The target is a gammaproteobacterial protein containing a translation elongation factor EFTu/EF1A C-terminal domain. Its binding site spans several strands and their neighbouring loops, mixing hydrophobic and charged residues.

Target sequence: MTKYEEFTDYHLSAKVFVIETEFGGRKGPIFDDYRGQFLWHIDGETCTDWDARYVFEGGQVAPGESAMCKIVVSNNLIKYSGGNFPEGAQFGIREGSRVVAVGVIESSKVPNA

The binder has 63 residues, forming two helices joined by a loop.

Starting sequence: MSPVMRLVRRIFRLIYRLLIGPVEDDDDEDSEEFARLHLIFARFVLRLWRAAERYERRRRRRR

In silico complex, binder last:
């Protein structure tokens, strides 16, 4: 019934937390079909942005809230990672110089290489 | 809002002011330094958020 429940053609299921506006986050909520950059990895020396599309449980997520989301990642990221998106792996969502959300992977439908 | 998340938000505010506050008064919000500090802060947010989620999950299981 909801877009989130009906959306099955995705790569990752994750939980995200949207950073508060007053801590450098977004001014308003993130809405379905969001296209903020998928920051992979968020840890370590090489953190790079990748195109992605997000669909959220509840249709939107406001600053300071967390939600489950379904993510379609880019084919280039899949090749770069070798399809390796393990449960518990951490990522960010970035708009320009600002990390607007953080997340953790719950499951992946992408075959491992 | 859970009491744990309220406390977590207070900590985020304090750390944000310590880490990013000095450069936020600068015109250069898109600077490389600003971006690096934001990334460091985001990593801290992630760690605390996961800890708070773990605590809340345990509390619910008691019931």
């Amino acid at each position: 019934m909801t877009k989130y429940e009906e959306f099955t053609d995705y790569h990752l299921s994750a939980k995200v937390f949207v950073i508060e506006t007053e801590f450098g986050g977004r001014k308003g909520p993130i809405f379905d079909d969001y296209r903020g950059q998928f920051l992979w990895h968020i840890d370590g020396e090489t953190c790079t942005d990748w195109d992605a599309r997000y669909v959220f449980e509840g249709g939107q997520v406001a600053p300071g809230e967390s939600a489950m989301c379904k993510i379609v990642v880019s084919n280039n990221l899949i090749k770069y990672s070798g399809g390796n998106f393990p449960e518990g792996a951490q990522f960010g969502i970035r708009e320009g110089s600002r990390v607007v959300a953080v997340g953790v992977i719950e499951s992946s439908k992408v075959p491992n290489a | 809002m859970s009491p744990v998340m309220r406390l977590v938000r207070r900590i985020f505010r304090l750390i944000y002011r310590l880490l990013i506050g000095p450069v936020e008064d600068d015109d250069d919000e898109d600077s490389e330094e600003f971006a690096r500090l934001h990334l460091i802060f985001a990593r801290f947010v992630l760690r605390l958020w996961r800890a708070a989620e773990r605590y809340e999950r345990r509390r619910r299981r008691r019931r």

Each round makes substitutions in the baseline, the best binder so far. All structures and changes in binding come from computation, and none has been measured.

## Round 1

Binder His38 lies against target Gly24 and Arg98, while binder Trp49 covers target Lys15, Val16, Phe17, Val102, Gly103 and Val104. Say we introduce p.His38Tyr/p.Trp49Asn. Gain, loss, or no real change in binding?

Result: A predicted loss, so the baseline stays. The variant cannot be placed reliably on the target. Small, polar asparagine probably cannot replace the broad indole ring, though Tyr38 may also contribute.

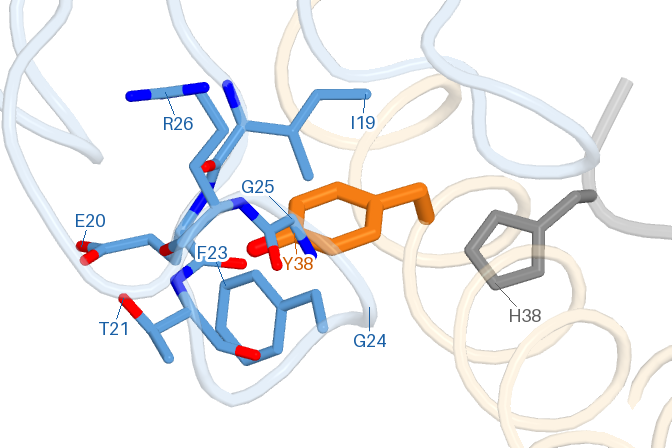
The p.His38Tyr variant is laid onto the earlier pose near target Phe23 and Gly24, with the old side chain gray, the new one orange and the target blue. These views use one predicted model apiece and draw its polar contacts as dashes; the text goes by what most predictions agree on, which may be fewer bonds.

## Round 2

Binder Asp30 grazes target Ser97, and binder Trp49 spans the strands. Had the binder carried p.Asp30Thr/p.Trp49Asp, would it hold on more firmly?

Result: No, far less firmly by prediction, and the baseline stays. Again no dependable pose emerges. The likely cost is trading a large ring for a charge on a mostly hydrophobic patch.

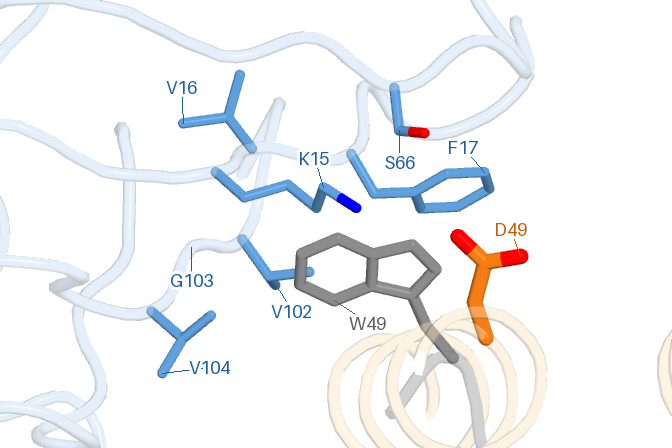
The p.Trp49Asp variant is laid onto the earlier pose beside target Lys15, Phe17 and Val102 to Val104.

## Round 3

In helix 2, binder Phe34 touches target Ser97 and Arg98, binder Ala35 touches target Ser97, and binder Leu46 meets target Gln90 and Val102. Classify p.Phe34Tyr/p.Ala35Arg/p.Leu46Phe: enhancing, neutral, or detrimental?

Result: Enhancing for predicted affinity, giving a new baseline. Tyr34 hydrogen-bonds to target Arg98, and Phe46 extends to target Gly103 and Val104. Arg35 forms a salt bridge with target Asp49 and a hydrogen bond to the target's Gly96 backbone, despite nearby target Arg94. Any of these could supply the gain.

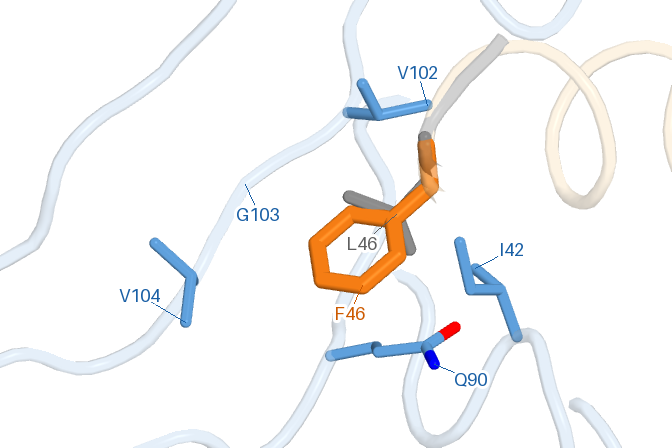
Substitution p.Leu46Phe appears with target Ile42, Gln90 and Val102 to Val104.

## Round 4

Binder Val4 and Leu14, in helix 1, make no lasting target contact. Does p.Val4Ala/p.Leu14Pro do anything to binding at all?

Result: Yes, it strengthens predicted binding and is carried forward. Neither new residue engages the target, and binder Tyr34 and His38 lose interactions with target Arg98. The contacts do not explain this gain, and proline usually disrupts helices.

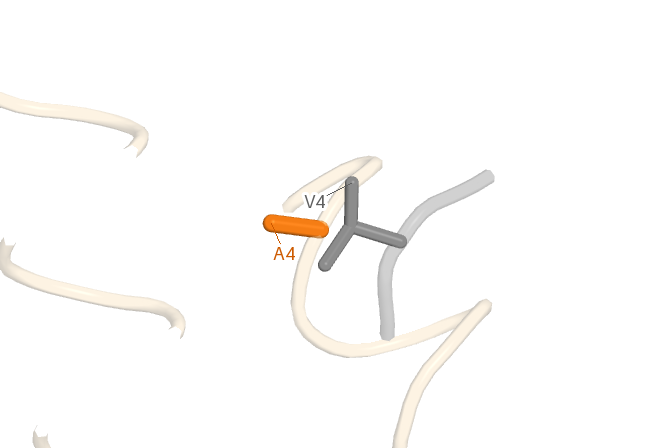
Substitution p.Val4Ala has no target residue close enough to draw.

## Round 5

Binder His38 now only skims target Phe23, Gly24 and Val99. Binder Phe46 covers target Gln90 and Val102 to Val104, and binder Glu53 pairs with target Lys15. Is p.His38Asn/p.Phe46Leu/p.Glu53Val bad news for binding?

Result: Yes, predicted binding suffers, and the baseline stands. Asn38 contacts target Arg98 and hydrogen-bonds to the target's Val99 backbone, while Leu46 trades target Gly103 and Val104 for Ile42. Val53 cannot keep the salt bridge, and binder Phe12 slips off target Phe23. Either loss could be responsible.

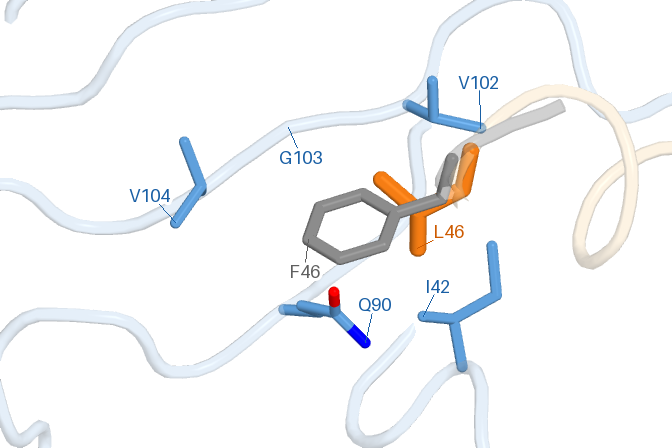
Substitution p.Phe46Leu appears with target Ile42, Gln90 and Val102 to Val104.

## Round 6

Binder Tyr16 and Phe41 both rest on target Phe23, and binder Phe46 lies over the strands near target Val102. Say we introduce p.Tyr16Asn/p.Phe41Trp/p.Phe46Tyr. Gain, loss, or no real change?

Result: A large predicted loss, and nothing is kept. With no trustworthy pose, the cause is uncertain. Disturbed packing around target Phe23 and a poorly accommodated hydroxyl on binder Tyr46 are both plausible.

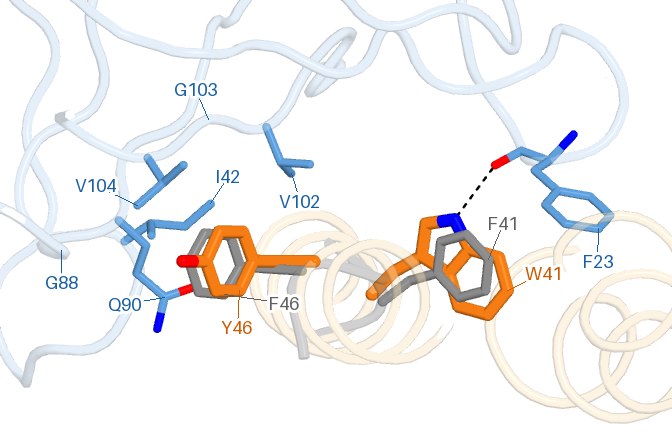
Substitutions p.Phe46Tyr/p.Phe41Trp appear with target Phe23, Ile42, Gln90 and Val102.

## Round 7

Binder Asp30 brushes target Ser97, as binder His38 does target Phe23, Gly24 and Val99. Had the binder carried p.Asp30Glu/p.His38Asn, would it hold on more firmly?

Result: No, it is predicted to hold far less firmly, so the baseline stays. Glu30 remains peripheral. Asn38 and binder Tyr16 hydrogen-bond to the target backbone at Val99 and Phe23, respectively. However, binder Phe12 again leaves target Phe23, and binder Trp49 loses a hydrogen bond to target Ser66. Asn38 may shift the binder in a way that suits Phe12 poorly.

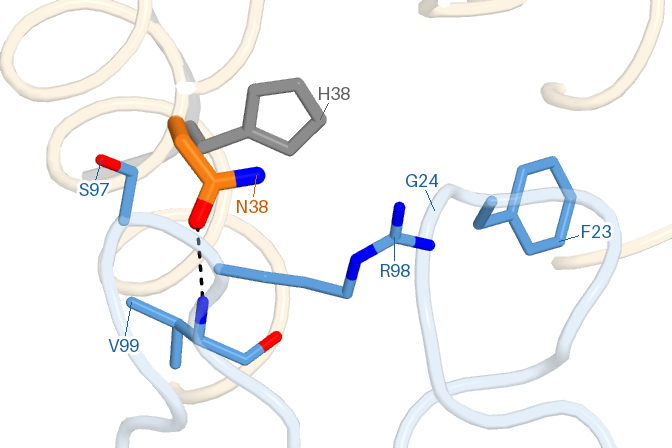
Substitution p.His38Asn appears with target Phe23, Gly24 and Ser97 to Val99.

## Round 8

Binder Phe12 contacts target Phe17 and Phe23, binder His38 sits loosely by target Phe23, Gly24 and Val99, and binder Phe46 covers target Gln90 and Val102 to Val104. Classify p.Phe12Leu/p.His38Asn/p.Phe46Leu: enhancing, neutral, or detrimental?

Result: Strongly enhancing in the prediction, and this becomes the baseline. Leu12 holds target Phe23, Asn38 and Leu46 repeat their round 5 contacts, and binder Arg9 gains a salt bridge with target Glu22. This variant differs from round 5 only in having Leu12 and retaining Glu53. Perhaps the smaller leucine lets the Phe23 contact coexist with Asn38's hydrogen bond.

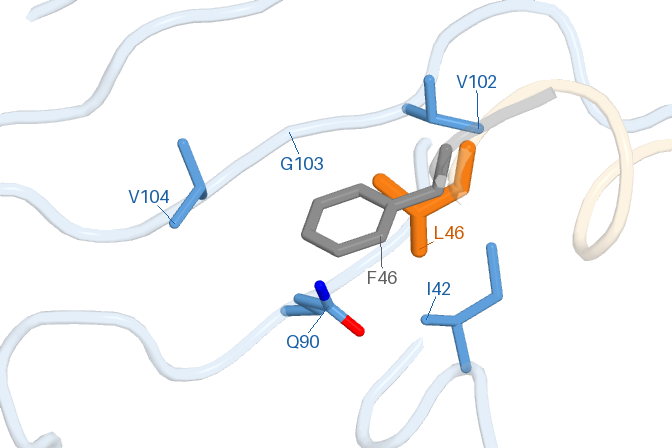
Substitution p.Phe46Leu is shown among target Ile42, Gln90 and Val102 to Val104.

## Round 9

Binder Arg43 hydrogen-bonds to the target backbone at Ile42 and Gly44. Binder Leu46 nestles among target Ile42, Gln90 and Val102, and binder Arg50 meets target Val104. Does p.Arg43Met/p.Leu46Pro/p.Arg50His do anything to binding?

Result: Yes, it greatly weakens predicted binding and is dropped. No reliable pose is found. Methionine cannot donate arginine's hydrogen bonds, and proline probably distorts helix 2 where it meets the target.

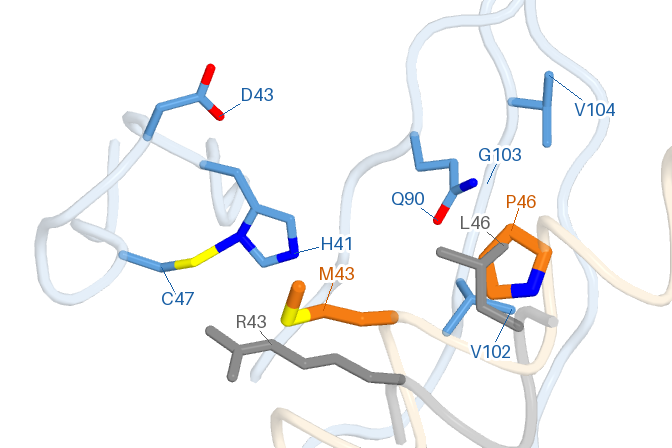
Substitutions p.Leu46Pro/p.Arg43Met appear with target His41, Asp43, Gln90 and Val102.

## Round 10

Binder Tyr16 lies on target Phe23 and Gly24. Binder Tyr34 and Arg35 touch target Ser97, the arginine also pairing with target Asp49. Is p.Tyr16Thr/p.Tyr34Phe/p.Arg35Glu bad news for binding?

Result: Yes, predicted binding suffers badly, and the baseline stays. Glu35 pairs with target Arg94 instead, and Phe34 adds contact with target Arg98. Thr16 keeps only target Phe23, and binder Arg9 loses its bridge to target Glu22. Removing the Tyr16 ring may cost the most, though it is not tested alone.

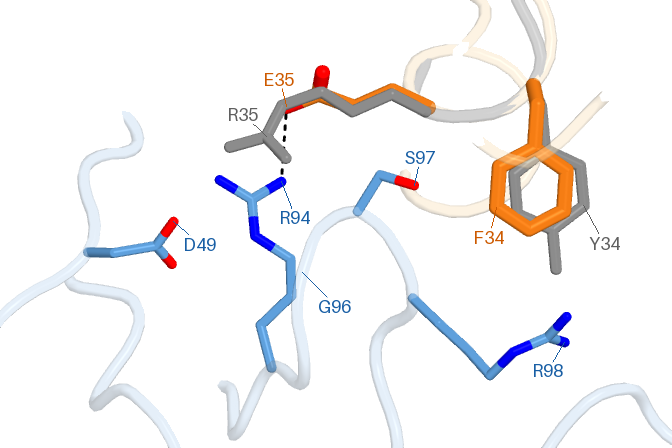
Substitutions p.Arg35Glu/p.Tyr34Phe appear with target Asp49, Arg94, Ser97 and Arg98.

## Round 11

Binder Glu29 grazes target Ser97 and Arg98, binder Val45 touches target Phe17, and binder Trp49 spans the strands and hydrogen-bonds to target Ser66. Say we introduce p.Glu29Thr/p.Val45Trp/p.Trp49Tyr. Gain, loss, or no real change?

Result: A predicted loss, so the baseline holds. Thr29 engages target Ser97 and Arg98, and Trp45 reaches target Phe17 to Glu20, Phe23 and Val102. Tyr49, however, merely brushes target Gly64. The added contacts apparently cannot make up for vacating Trp49's patch.

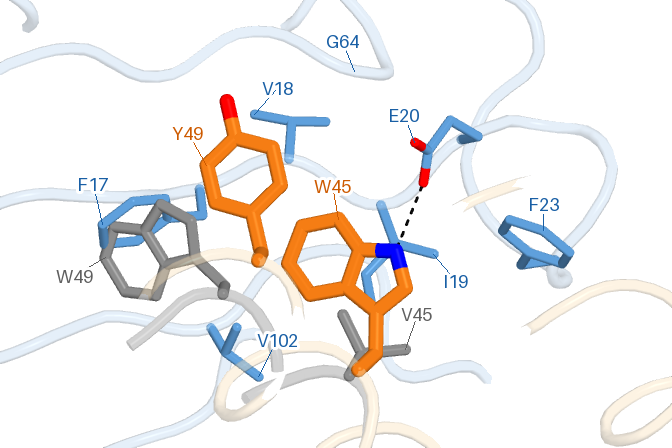
Substitutions p.Trp49Tyr/p.Val45Trp appear with target Phe17, Glu20, Phe23, Gly64 and Val102.

## Round 12

Binder Asp30 skims target Ser97, binder Arg35 pairs with target Asp49, and binder Leu37 has no regular target partner. Had the binder carried p.Asp30Glu/p.Arg35Ala/p.Leu37Ala, would it hold on more firmly?

Result: No, about as firmly as before by prediction, and the baseline stays. Glu30 and Ala35 only graze target Ser97, while Ala37 stays clear. The lost salt bridge may be worth little because target Arg94 repels the binder's arginine.

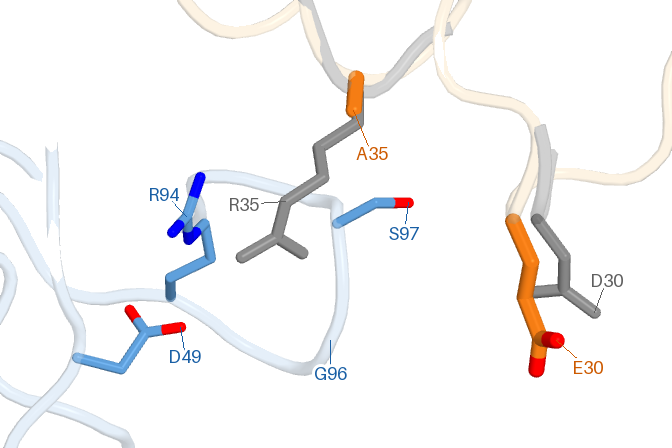
Substitutions p.Arg35Ala/p.Asp30Glu appear with target Asp49, Arg94, Gly96 and Ser97.

## Round 13

Binder Arg9 bridges to target Glu20 and Glu22, binder Tyr16 covers target Phe23 and Gly24, and binder Val45 meets target Phe17. Classify p.Arg9Asn/p.Tyr16Asp/p.Val45Phe: enhancing, neutral, or detrimental?

Result: Strongly detrimental to predicted affinity, and not kept. Asn9 hydrogen-bonds to target Glu20, Asn9 and Asp16 touch target Phe23, and Phe45 adds target Ile19. Removing a positive charge and adding a negative one beside this acidic loop probably hurts, as may losing the tyrosine ring.

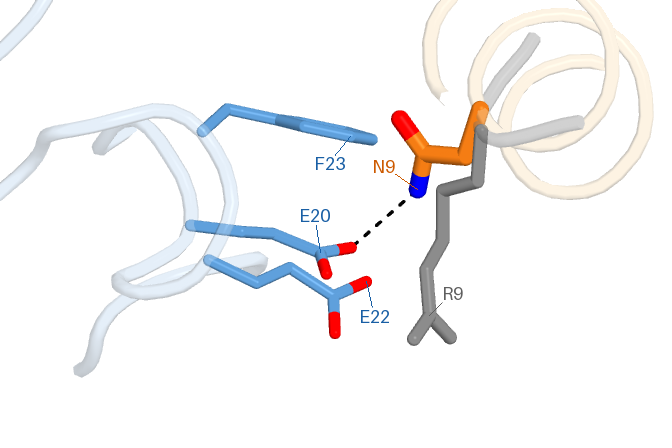
Substitution p.Arg9Asn appears with target Glu20, Glu22 and Phe23.

## Round 14

Binder Leu18, in helix 1, and Asp27, in the loop, have no persistent target contact. Does p.Leu18Arg/p.Asp27Gly do anything to binding at all?

Result: Yes, it strengthens predicted binding and joins the baseline. Both positions remain off the interface, so contacts offer no explanation. A more positive binder might suit the acidic target, or glycine might relax the loop.

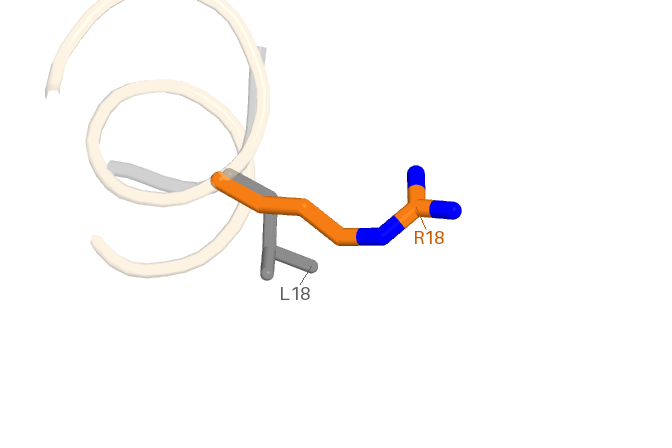
Substitution p.Leu18Arg has no target residue close enough to draw.

## Round 15

Binder Leu19, in helix 1, and Ile40 and Arg58, in helix 2, lack stable target contacts. Is p.Leu19Ile/p.Ile40Glu/p.Arg58Ala bad news for binding?

Result: No, the prediction is neutral, and the baseline stays. The replacements also remain off the interface, which probably explains the tolerance.

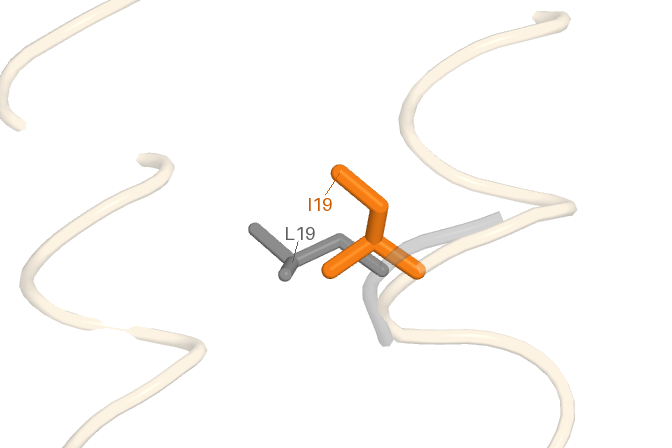
Substitution p.Leu19Ile is shown with no target residue in range.

## Round 16

Binder Glu29 and Arg35 form salt bridges with target Arg98 and Asp49, respectively, and binder Leu39 touches target Cys47. Say we introduce p.Glu29Ala/p.Arg35Leu/p.Leu39Met. Gain, loss, or no real change?

Result: A predicted loss, leaving the baseline in place. Leu35 rests against target Arg94 and Ser97, and Met39 keeps target Cys47. Both bridges vanish, and binder Asn38 loses target Arg98 and Val99 while bonding to the target's Ser97 backbone. Given round 12, the losses at binder positions 29 and 38 seem likelier causes than the missing arginine.

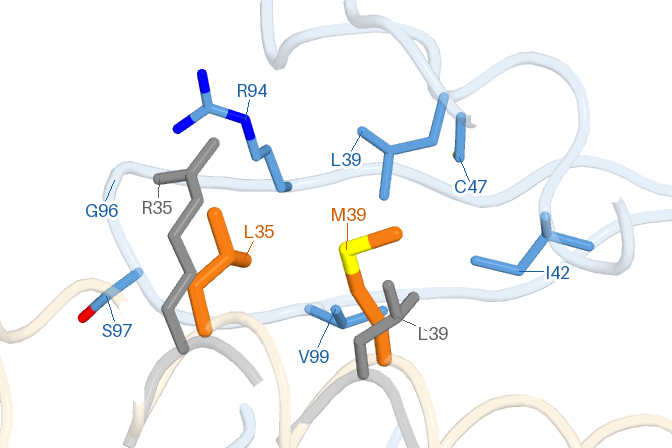
Substitutions p.Arg35Leu/p.Leu39Met appear with target Cys47, Arg94, Ser97 and Val99.

## Round 17

Binder Asp30 lightly touches target Ser97, and the binder's terminal Arg63 has no lasting target contact. Had the binder carried p.Asp30Glu/p.Arg63Gln, would it hold on more firmly?

Result: No, predicted binding is about the same, and the baseline stays. Glu30 keeps the charge and the glancing contact, while Gln63 stays clear, so probably little of importance changes.

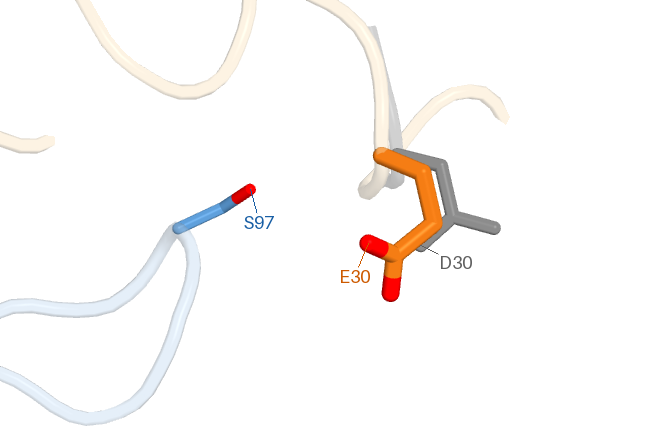
Substitution p.Asp30Glu appears with target Ser97.

## Round 18

Binder Asp30 grazes target Ser97, binder Arg35 engages target Asp49, Gly96 and Ser97, and binder Phe41 rests on target Phe23. Classify p.Asp30Gly/p.Arg35Ala/p.Phe41Tyr: enhancing, neutral, or detrimental?

Result: Strongly detrimental in the prediction, and not kept. Gly30 leaves the target, Ala35 keeps only target Ser97, Tyr41 still meets target Phe23, and binder Glu29 loses its bridge to target Arg98. Since Ala35 is tolerated in round 12, a looser loop or the added hydroxyl is the likelier cause.

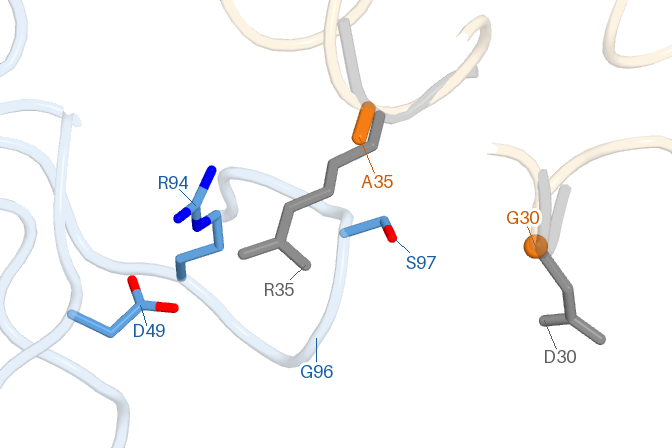
Substitutions p.Arg35Ala/p.Asp30Gly appear with target Asp49, Arg94, Gly96 and Ser97.

## What this target wants

The best design is the round 14 baseline, predicted to bind far better than the start. It carries p.Val4Ala/p.Phe12Leu/p.Leu14Pro/p.Leu18Arg/p.Asp27Gly/p.Phe34Tyr/p.Ala35Arg/p.His38Asn, and its interface is modelled with confidence.

Final sequence: MSPAMRLVRRILRPIYRRLIGPVEDDGDEDSEEYRRLNLIFARFVLRLWRAAERYERRRRRRR

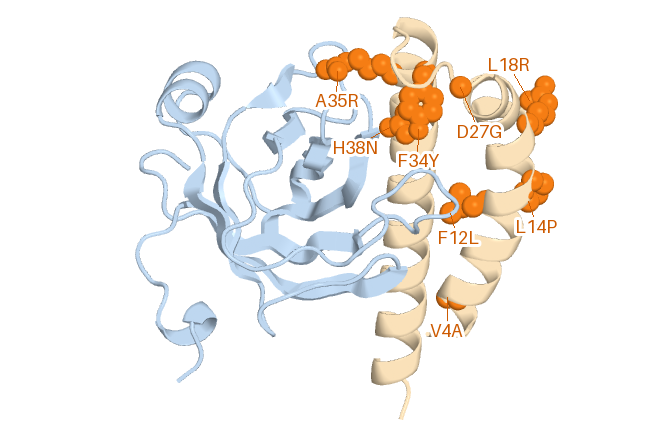
The final complex shows the target in pale blue and the binder in pale orange, with side chains that differ from the start as orange spheres.

On the strands, the predictions favor tryptophan at binder position 49, lying across target Phe17 and Val102 to Val104. Beside it belong hydrophobic binder Val45 and Leu46, with binder Arg43 bonding to the target backbone and binder Glu53 pairing with target Lys15.

Around target Phe23, they favor binder Leu12 and the rings of Tyr16 and Phe41, with positive binder Arg9 and Arg13 facing target Glu20 and Glu22. Binder Asn38 reaches the target's Val99 backbone but is favored only in the company of Leu12. Binder Glu29 complements target Arg98, whereas binder Arg35 appears dispensable.

The predictions argue against replacing binder Trp49, shrinking Tyr16, enlarging Phe41, adding negative charge beside the target's acidic loop, or putting proline in the contact stretch of helix 2. Because substitutions always come in groups, each of these preferences remains an inference.